# Side-chain preferences of a nanobody against a bacterial carboxymuconolactone decarboxylase-like protein

Binding a largely helical surface rich in charged and polar side chains poses a chemical problem: the binder must cover scattered nonpolar patches while compensating the polar groups it removes from water. Such a site lay near the N-terminus of the target, a bacterial carboxymuconolactone decarboxylase-like domain-containing protein. All structures and outcomes here reflect how a prediction model saw the interface, and none was measured in a laboratory.

Target sequence: MTESKKSGVDVRRQVMGDAFVDRALGNATEFTQPLQDFVNEHAWGGVWNREGLPLKTRSLITLAALTALKCPQELKGHVRGALNNGCTVDEIREALLHCAVYAGVPAAIDAFRAAQEVIDSYEKS

Starting nanobody (VHH): QVQLQESGGGLVQPGGSLRLSCAASGSVSLIKIMGWYRQPPGKQREWVATITSLGTINYADSVKGRFAISRDNAKNTVYLQMNDLKPEDTAVYYCNAYTRSGDSWGQGTQVTVSS

Here is the predicted structure of the unmutated complex.
Amino acid sequence: MTESKKSGVDVRRQVMGDAFVDRALGNATEFTQPLQDFVNEHAWGGVWNREGLPLKTRSLITLAALTALKCPQELKGHVRGALNNGCTVDEIREALLHCAVYAGVPAAIDAFRAAQEVIDSYEKS
Amino acid sequence: QVQLQESGGGLVQPGGSLRLSCAASGSVSLIKIMGWYRQPPGKQREWVATITSLGTINYADSVKGRFAISRDNAKNTVYLQMNDLKPEDTAVYYCNAYTRSGDSWGQGTQVTVSS
């Protein structure tokens, strides 16, 4: 069985972008640093670097989970990550629309609003 | 605003070492993270190493074990010790600093690894 050789920080930068990761790590405080360490090791280094799903698929699953949890700030970062991973705007729309059925319309409305903001800035950059 | 000045680049043979320096000036108290990026010939700029204001260090997988980043707070200077250099390390190396108001970049220093 082939083990992934990418570290969590490398995968995180690949998916979320260097600017995002610099902001996340640079803004960490003594209080929040252990959460950043946990996220880098377990989310990025433990799940995202696994070969069982393409990165774009993992992004769509993540958007759905964040929509259901009503986490629009985290959703914005992951919309950018989805676009970086090759998800189209149409694919993101369909994933969020799917969540309206299973996570509720208010959560989906918040997710669409957050996603629109990122899509607007992404196309103009 | 933060200004960054790199130094220490040059020509070196494979297996050799170089030490890059990045001196920061200006609003240095606002810096949250400093680091090194590099741009190989004909390729996009890529992350190499970062050190946060809290002292947390991370390296790109391609340089782990060979490169070491460090900081001298008294001089507001970040160093990149590059050991066991390989031809693929050939690039323009850029220093970067992040503040909440934005990024600052140095002008770059050329590192060439060739026999």
């Amino acid at each position: 069985m082939t083990e992934s050789k990418k570290s969590g920080v490398d995968v995180r930068r690949q998916v979320m972008g260097d600017a995002f990761v610099d902001r996340a790590l640079g803004n960490a405080t003594e209080f929040t640093q252990p959460l950043q360490d946990f996220v880098n090791e377990h989310a990025w280094g433990g799940v995202w670097n696994r070969e069982g799903l393409p990165l774009k698929t993992r992004s769509l699953i993540t958007l759905a989970a964040l929509t259901a949890l009503k986490c629009p700030q985290e959703l914005k970062g992951h919309v950018r990550g989805a676009l970086n991973n090759g998800c189209t705007v149409d694919e993101i729309r369909e994933a969020l629309l799917h969540c309206a059925v299973y996570a509720g319309v208010p959560a989906a409305i918040d997710a669409f609003r957050a996603a629109q903001e990122v899509i607007d800035s992404y196309e103009k950059s | 605003q933060v200004q960054l000045q790199e130094s220490g680049g040059g020509l070196v043979q494979p297996g050799g070492s170089l030490r890059l320096s990045c001196a920061a000036s200006g609003s240095v108290s606002l810096i949250k993270i400093m680091g090194w990026y590099r741009q190989p010939p004909g390729k996009q700029r890529e992350w190499v190493a970062t050190i946060t204001s809290l002292g947390t260090i991370n390296y790109a997988d391609s340089v782990k074990g060979r490169f070491a980043i460090s900081r001298d707070n008294a001089k507001n200077t970040v160093y990149l010790q590059m050991n066991d250099l390989k031809p693929e390390d050939t690039a323009v190396y850029y220093c970067n600093a992040y503040t909440r108001s934005g990024d600052s970049w140095g002008q770059g220093t050329q590192v060439t690894v060739s026999s």

Residues are numbered sequentially along each chain, without an antibody numbering scheme. The starting nanobody met the target through all three binding loops (CDR1 to CDR3) and framework residues Y37, W47 and D61. Each mutant was made from, and compared with, the best design so far, called the reference.

## 1. Position 50, threonine to serine

T to S at position 50, in CDR2, was predicted to be strongly deleterious. The threonine had only grazed target R13 and D22, yet the mutant could not be placed on the target with confidence. Serine retains the hydroxyl, so the missing methyl group may have mattered for local packing or backbone shape.

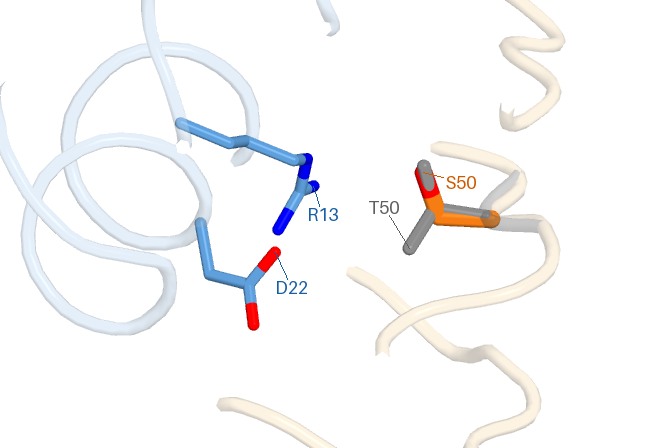
T to S at position 50, overlaid on the reference pose near target R13 and D22, with the old side chain gray, the new one orange and target residues blue. Dashes in these pictures mark polar contacts in a single prediction; the description keeps to bonds found in a majority of the models.

## 2. Position 100, arginine to histidine

R to H at position 100, in CDR3, was neutral in the prediction. The arginine had brushed target N27, and the histidine made no lasting contact. That marginal touch appeared dispensable, and the reference stood.

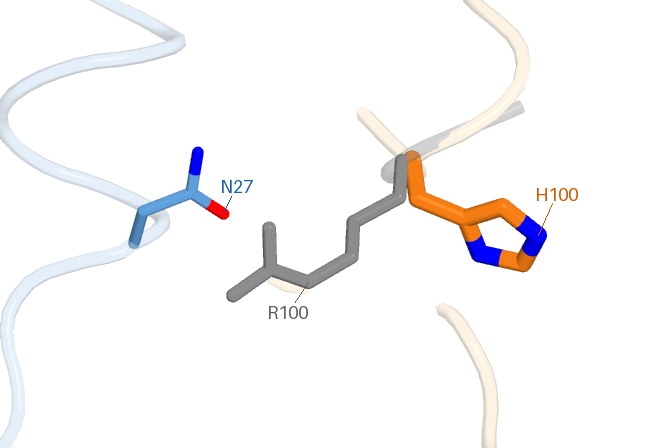
R to H at position 100, with target N27.

## 3. Position 50, threonine to alanine

With T to A at position 50, the mutant fell far behind in the prediction. As with serine, no reliable binding mode emerged. Both replacements lack threonine's branching, which suggested a structural role that its faint contacts with target R13 and D22 did not reveal.

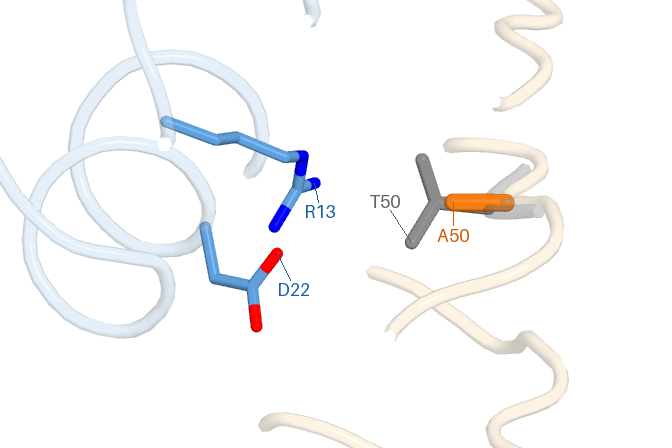
T to A at position 50, with target R13 and D22.

## 4. Position 98, tyrosine to tryptophan

Y to W at position 98, in CDR3, was predicted to be tolerated, without a clear gain. The larger ring still rested against target R23 and N27 and reached G26, but tyrosine's hydrogen bond to N27 disappeared. Elsewhere, binder R100 hydrogen-bonded to target N27, binder L54 met target E30, and binder D103 approached the like-charged target D22. These changes may have cancelled out, and tyrosine was kept.

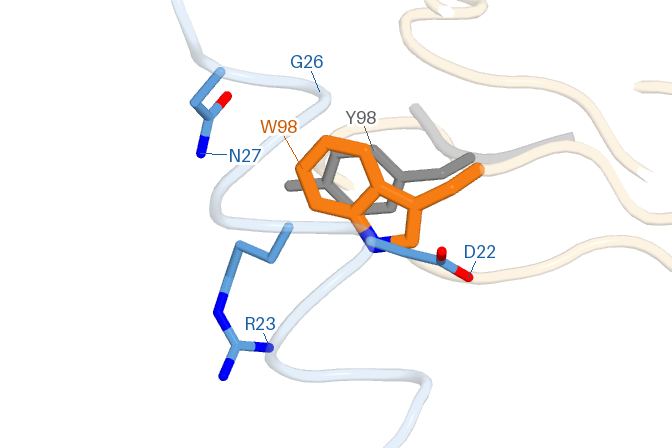
Y to W at position 98, with target D22, R23, G26 and N27.

## 5. Position 52, threonine to serine

T to S at position 52, in CDR2, underperformed severely in silico. The threonine had lain against target L25, whereas the mutant's placement was uncertain. Its methyl group plausibly gave the leucine a nonpolar partner that serine could not supply.

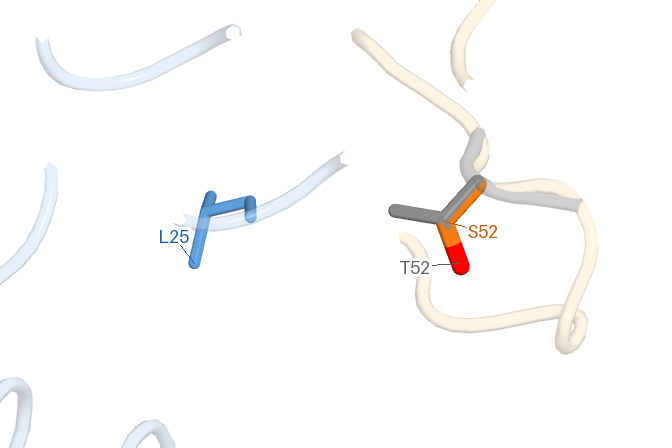
T to S at position 52, overlaid on the reference pose beside target L25.

## 6. Position 58, asparagine to isoleucine

The modelled interaction got weaker with N to I at position 58, in CDR2. Isoleucine kept asparagine's contact with target V9 and added L25, while binder T50 gained a hydrogen bond to target R13. However, binder I33 lost target G26, binder T52 lost target L25, and binder Y98 lost its hydrogen bond to target N27. The added nonpolar contact apparently came at the expense of the fit elsewhere.

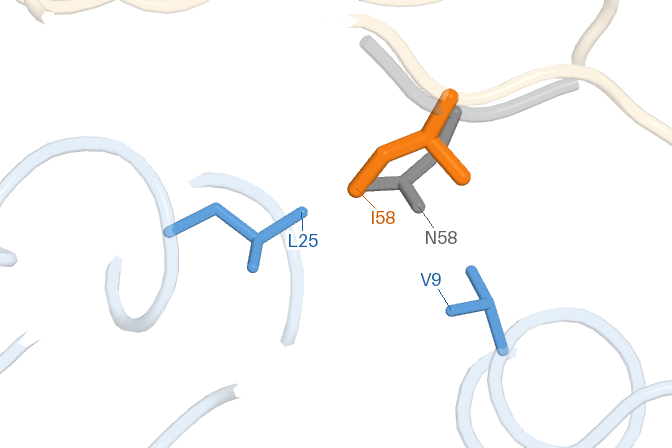
N to I at position 58, with target V9 and L25.

## 7. Position 33, isoleucine to tyrosine

I to Y at position 33, in CDR1, was predicted to be highly damaging. Isoleucine had sat against target D22 and G26, and the mutant yielded no trustworthy arrangement of the complex. Glycine lets a partner approach a helix closely, and the aromatic ring was probably too bulky for that close fit.

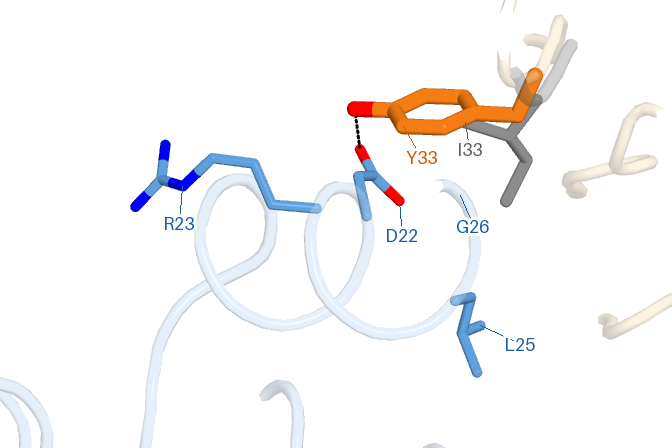
I to Y at position 33, with target D22, R23, L25 and G26.

## 8. Position 100, arginine to proline

R to P at position 100 came out ahead in the prediction and became the reference. Proline gave up arginine's glancing contact with target N27 and made no persistent one of its own, so contacts did not explain the gain. Since histidine had been neutral, removing arginine seemed insufficient; proline may instead have restrained CDR3 in a useful shape.

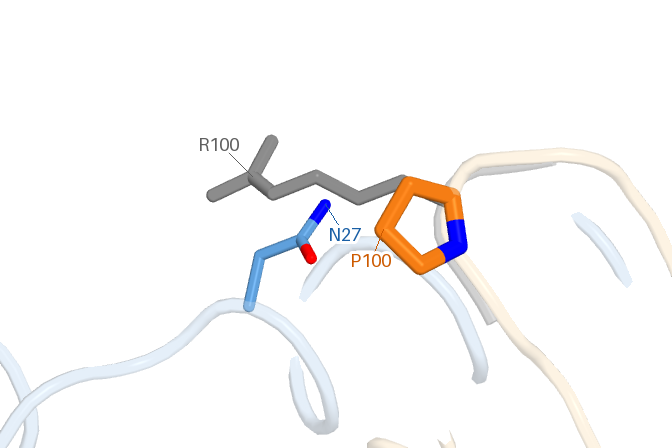
R to P at position 100, with target N27.

## 9. Position 33, isoleucine to leucine

I to L at position 33 was predicted to be beneficial and was carried forward. Leucine preserved the contacts with target D22 and G26 and also reached L25, while binder Y98 settled against target G26 and N27. The two isomers are similar in size, but leucine branches farther from the backbone, which probably matched this helix surface better.

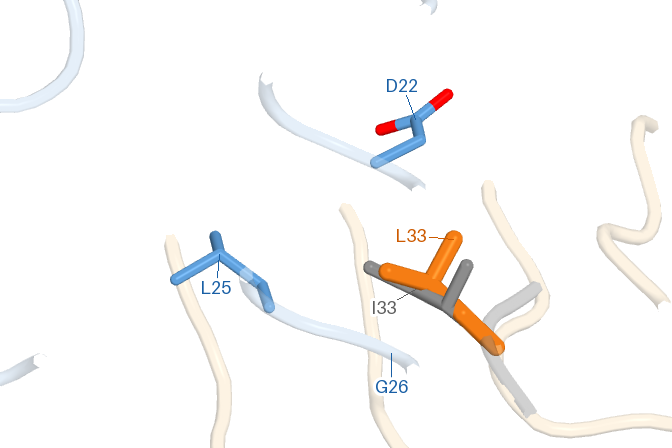
I to L at position 33, with target D22, L25 and G26.

## 10. Position 54, leucine to tyrosine

L to Y at position 54, in CDR2, underperformed in silico and was discarded. In the reference, leucine touched both T29 and E30 in a target loop, whereas tyrosine retained only T29. The flat, rigid ring may have followed the loop less well than the aliphatic side chain.

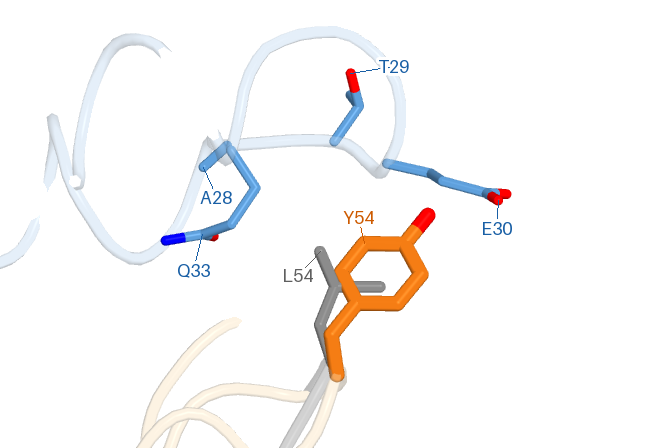
L to Y at position 54, with target A28, T29, E30 and Q33.

## 11. Position 58, asparagine to tyrosine

N to Y at position 58 strengthened the modelled interaction, and this mutant became the reference. Where asparagine had met only target V9, tyrosine covered V9 and L25 and hydrogen-bonded to Q33. Binder T50 also gained a hydrogen bond to target R13. Isoleucine had produced that bond and the L25 contact too, so tyrosine's advantage more likely lay in reaching Q33 without disrupting neighboring contacts.

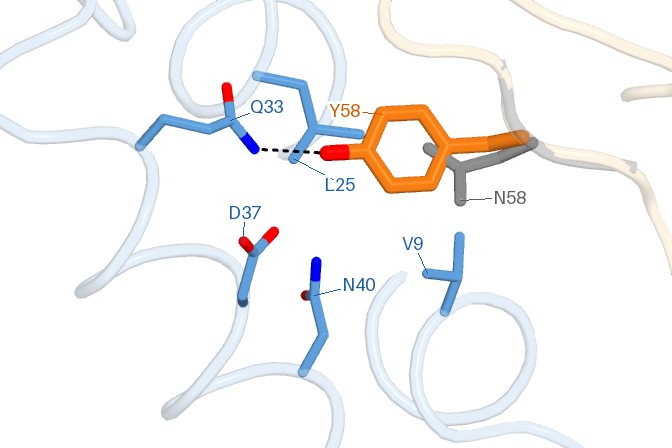
N to Y at position 58, with target V9, L25, Q33, D37 and N40.

## 12. Position 101, serine to aspartate

S to D at position 101, in CDR3, left the prediction essentially unchanged. Neither residue engaged the target consistently, so the new negative charge presumably faced solvent. Serine was retained.

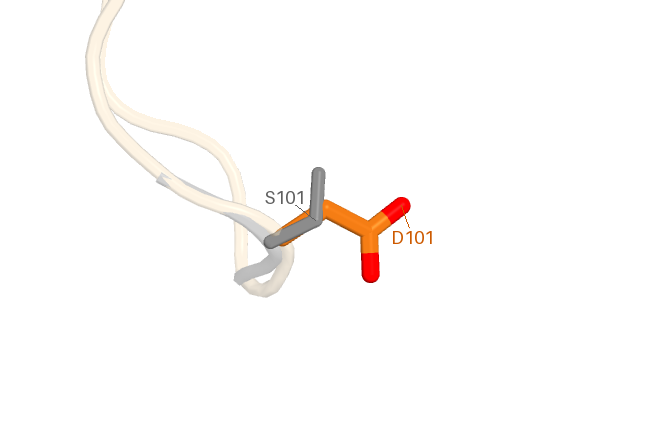
S to D at position 101, with no target residue close enough to be drawn.

## 13. Position 56, threonine to valine

T to V at position 56, in CDR2, was predicted to be neutral and was not adopted. Replacing the hydroxyl with a methyl turned a marginal touch on target Q33 into a firmer contact. Nonpolar packing against this polar residue seemed to add little.

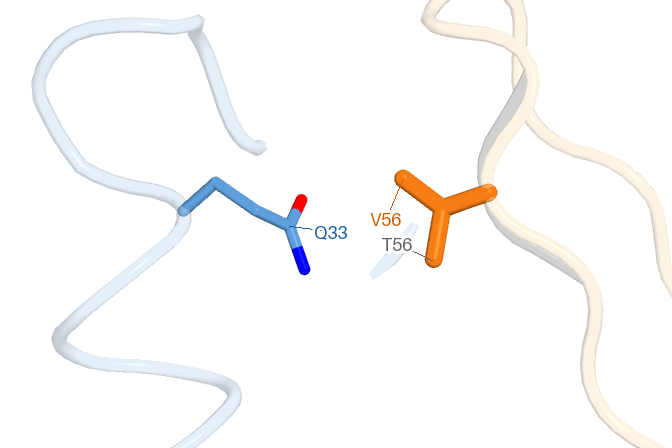
T to V at position 56, with target Q33.

## 14. Position 30, leucine to serine

The mutant with L to S at position 30, in CDR1, finished about level with the reference in silico. Neither side chain maintained contact with the target, consistent with a position outside the interface. The reference kept its leucine.

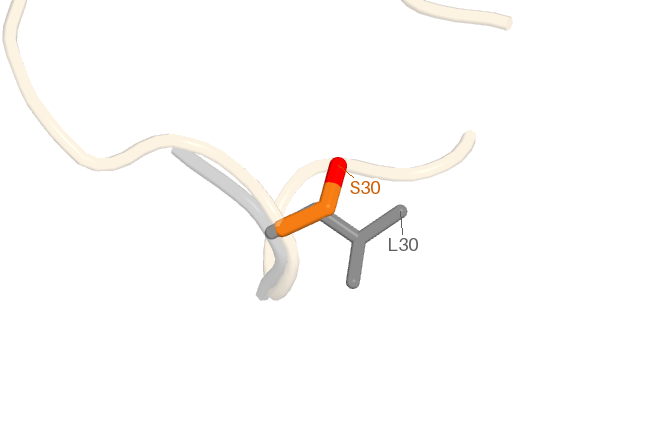
L to S at position 30, with no target residue within drawing range.

## 15. Position 33, leucine to isoleucine

L to I at position 33, a reversion, came out behind in the prediction. Isoleucine held on to target G26 but lost D22 and L25, and binder Y98 no longer lay against target G26 and N27. The preference for leucine thus persisted alongside binder Y58, supporting the inference that the position of the branch mattered.

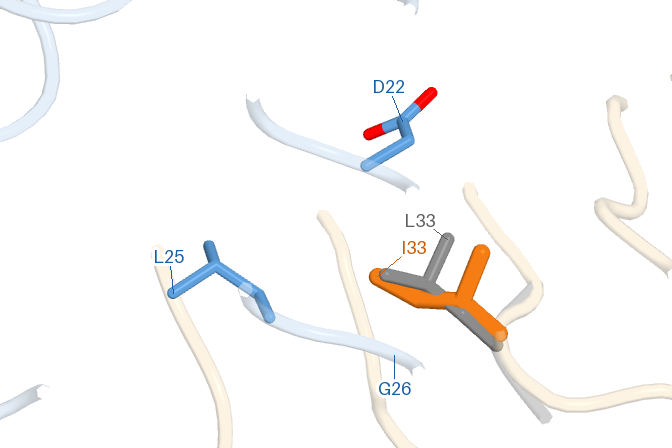
L to I at position 33, with target D22, L25 and G26.

## 16. Position 50, threonine to glutamate

T to E at position 50 made the modelled interaction much weaker. Threonine's hydrogen bond to target R13 vanished, and glutamate formed no stable contact despite a charge complementary to arginine. Binder Y37 also lost its hydrogen bond to R13, binder T52 lost target L25, and binder Y98 lost target G26. With serine and alanine, this suggested that the position depended on threonine's compact, branched shape.

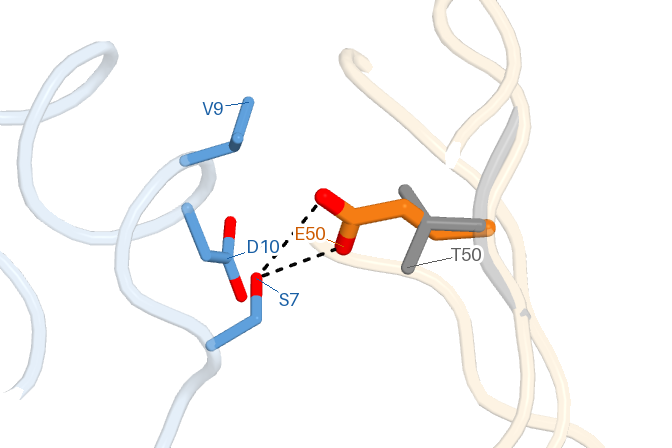
Position 50 of the reference overlaid on the pose of the T to E mutant, with target S7, V9 and D10.

## 17. Position 58, tyrosine to valine

Y to V at position 58 was predicted to be deleterious. Valine still touched target V9 but gave up the contact with L25 and the hydrogen bond to Q33. Like isoleucine, it offered nonpolar surface without tyrosine's length or hydroxyl, which this position appeared to reward.

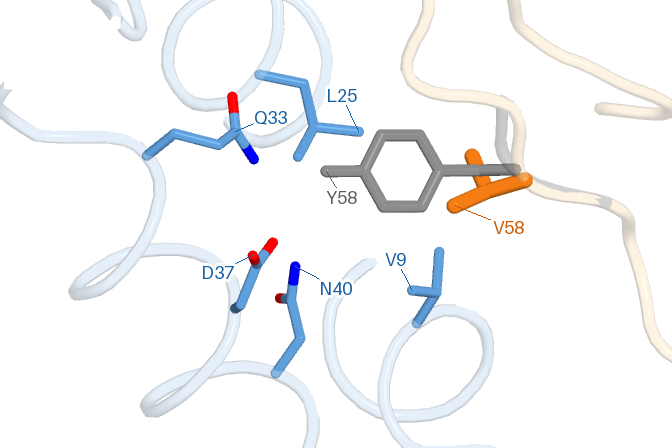
Y to V at position 58, with target V9, L25, Q33, D37 and N40.

## 18. Position 33, leucine to tyrosine

L to Y at position 33 underperformed by a wide margin in silico. Tyrosine kept target D22 and G26 and hydrogen-bonded to R23, which also formed a salt bridge with binder D103. However, it lost target L25, binder K32 lost target G26, and binder Y37 and T50 lost their hydrogen bonds to target R13. The ring probably displaced the binder, at a cost that the new polar contacts could not repay.

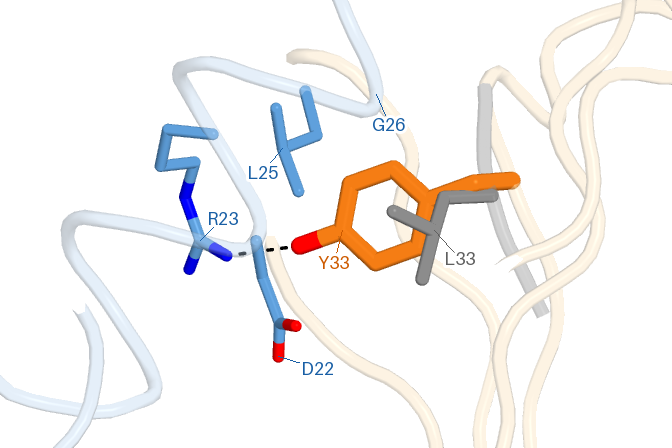
L to Y at position 33, with target D22, R23, L25 and G26.

## The resulting design

The best design overall, from mutant 11, combined R to P at position 100, I to L at position 33 and N to Y at position 58. It far outperformed the starting nanobody in silico, and its interface was predicted with confidence.

Final nanobody: QVQLQESGGGLVQPGGSLRLSCAASGSVSLIKLMGWYRQPPGKQREWVATITSLGTIYYADSVKGRFAISRDNAKNTVYLQMNDLKPEDTAVYYCNAYTPSGDSWGQGTQVTVSS

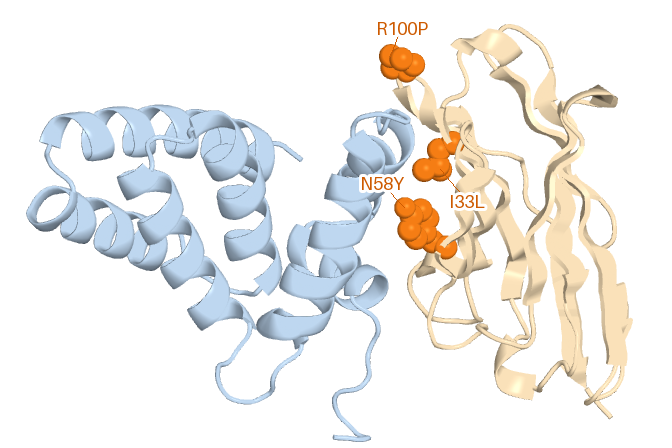
The final complex, with the target pale blue, the binder pale orange and the side chains that differ from the start as orange spheres.

## What the predictions favored at this site

The predictions favored close coverage of target V9, L25 and G26, flanked by hydrogen bonds from uncharged side chains. Binder L33, T52 and Y58 converged on target L25. Position 33 did best with leucine, position 52 with threonine rather than serine, and position 58 with a tyrosine long enough to reach target Q33. Threonine was strongly preferred at position 50, where it hydrogen-bonded to target R13. Leucine at 54 suited the target loop at T29 and E30, and either tyrosine or tryptophan at 98 covered target R23, G26 and N27. Proline was favored at 100, possibly through loop shape, while the edits at 30, 56 and 101 made little difference.

Other binder contacts persisted but were never tested by an edit: K32 with target G26, Y37 with target R13, D18 and D22, W47 with target V9 and R13, and D61 with target K6, S7 and the like-charged D10.

The predictions argued against tyrosine at binder positions 33 and 54, isoleucine or valine at 58, trimming the threonines at 50 and 52, and placing glutamate at 50, even with a target arginine nearby.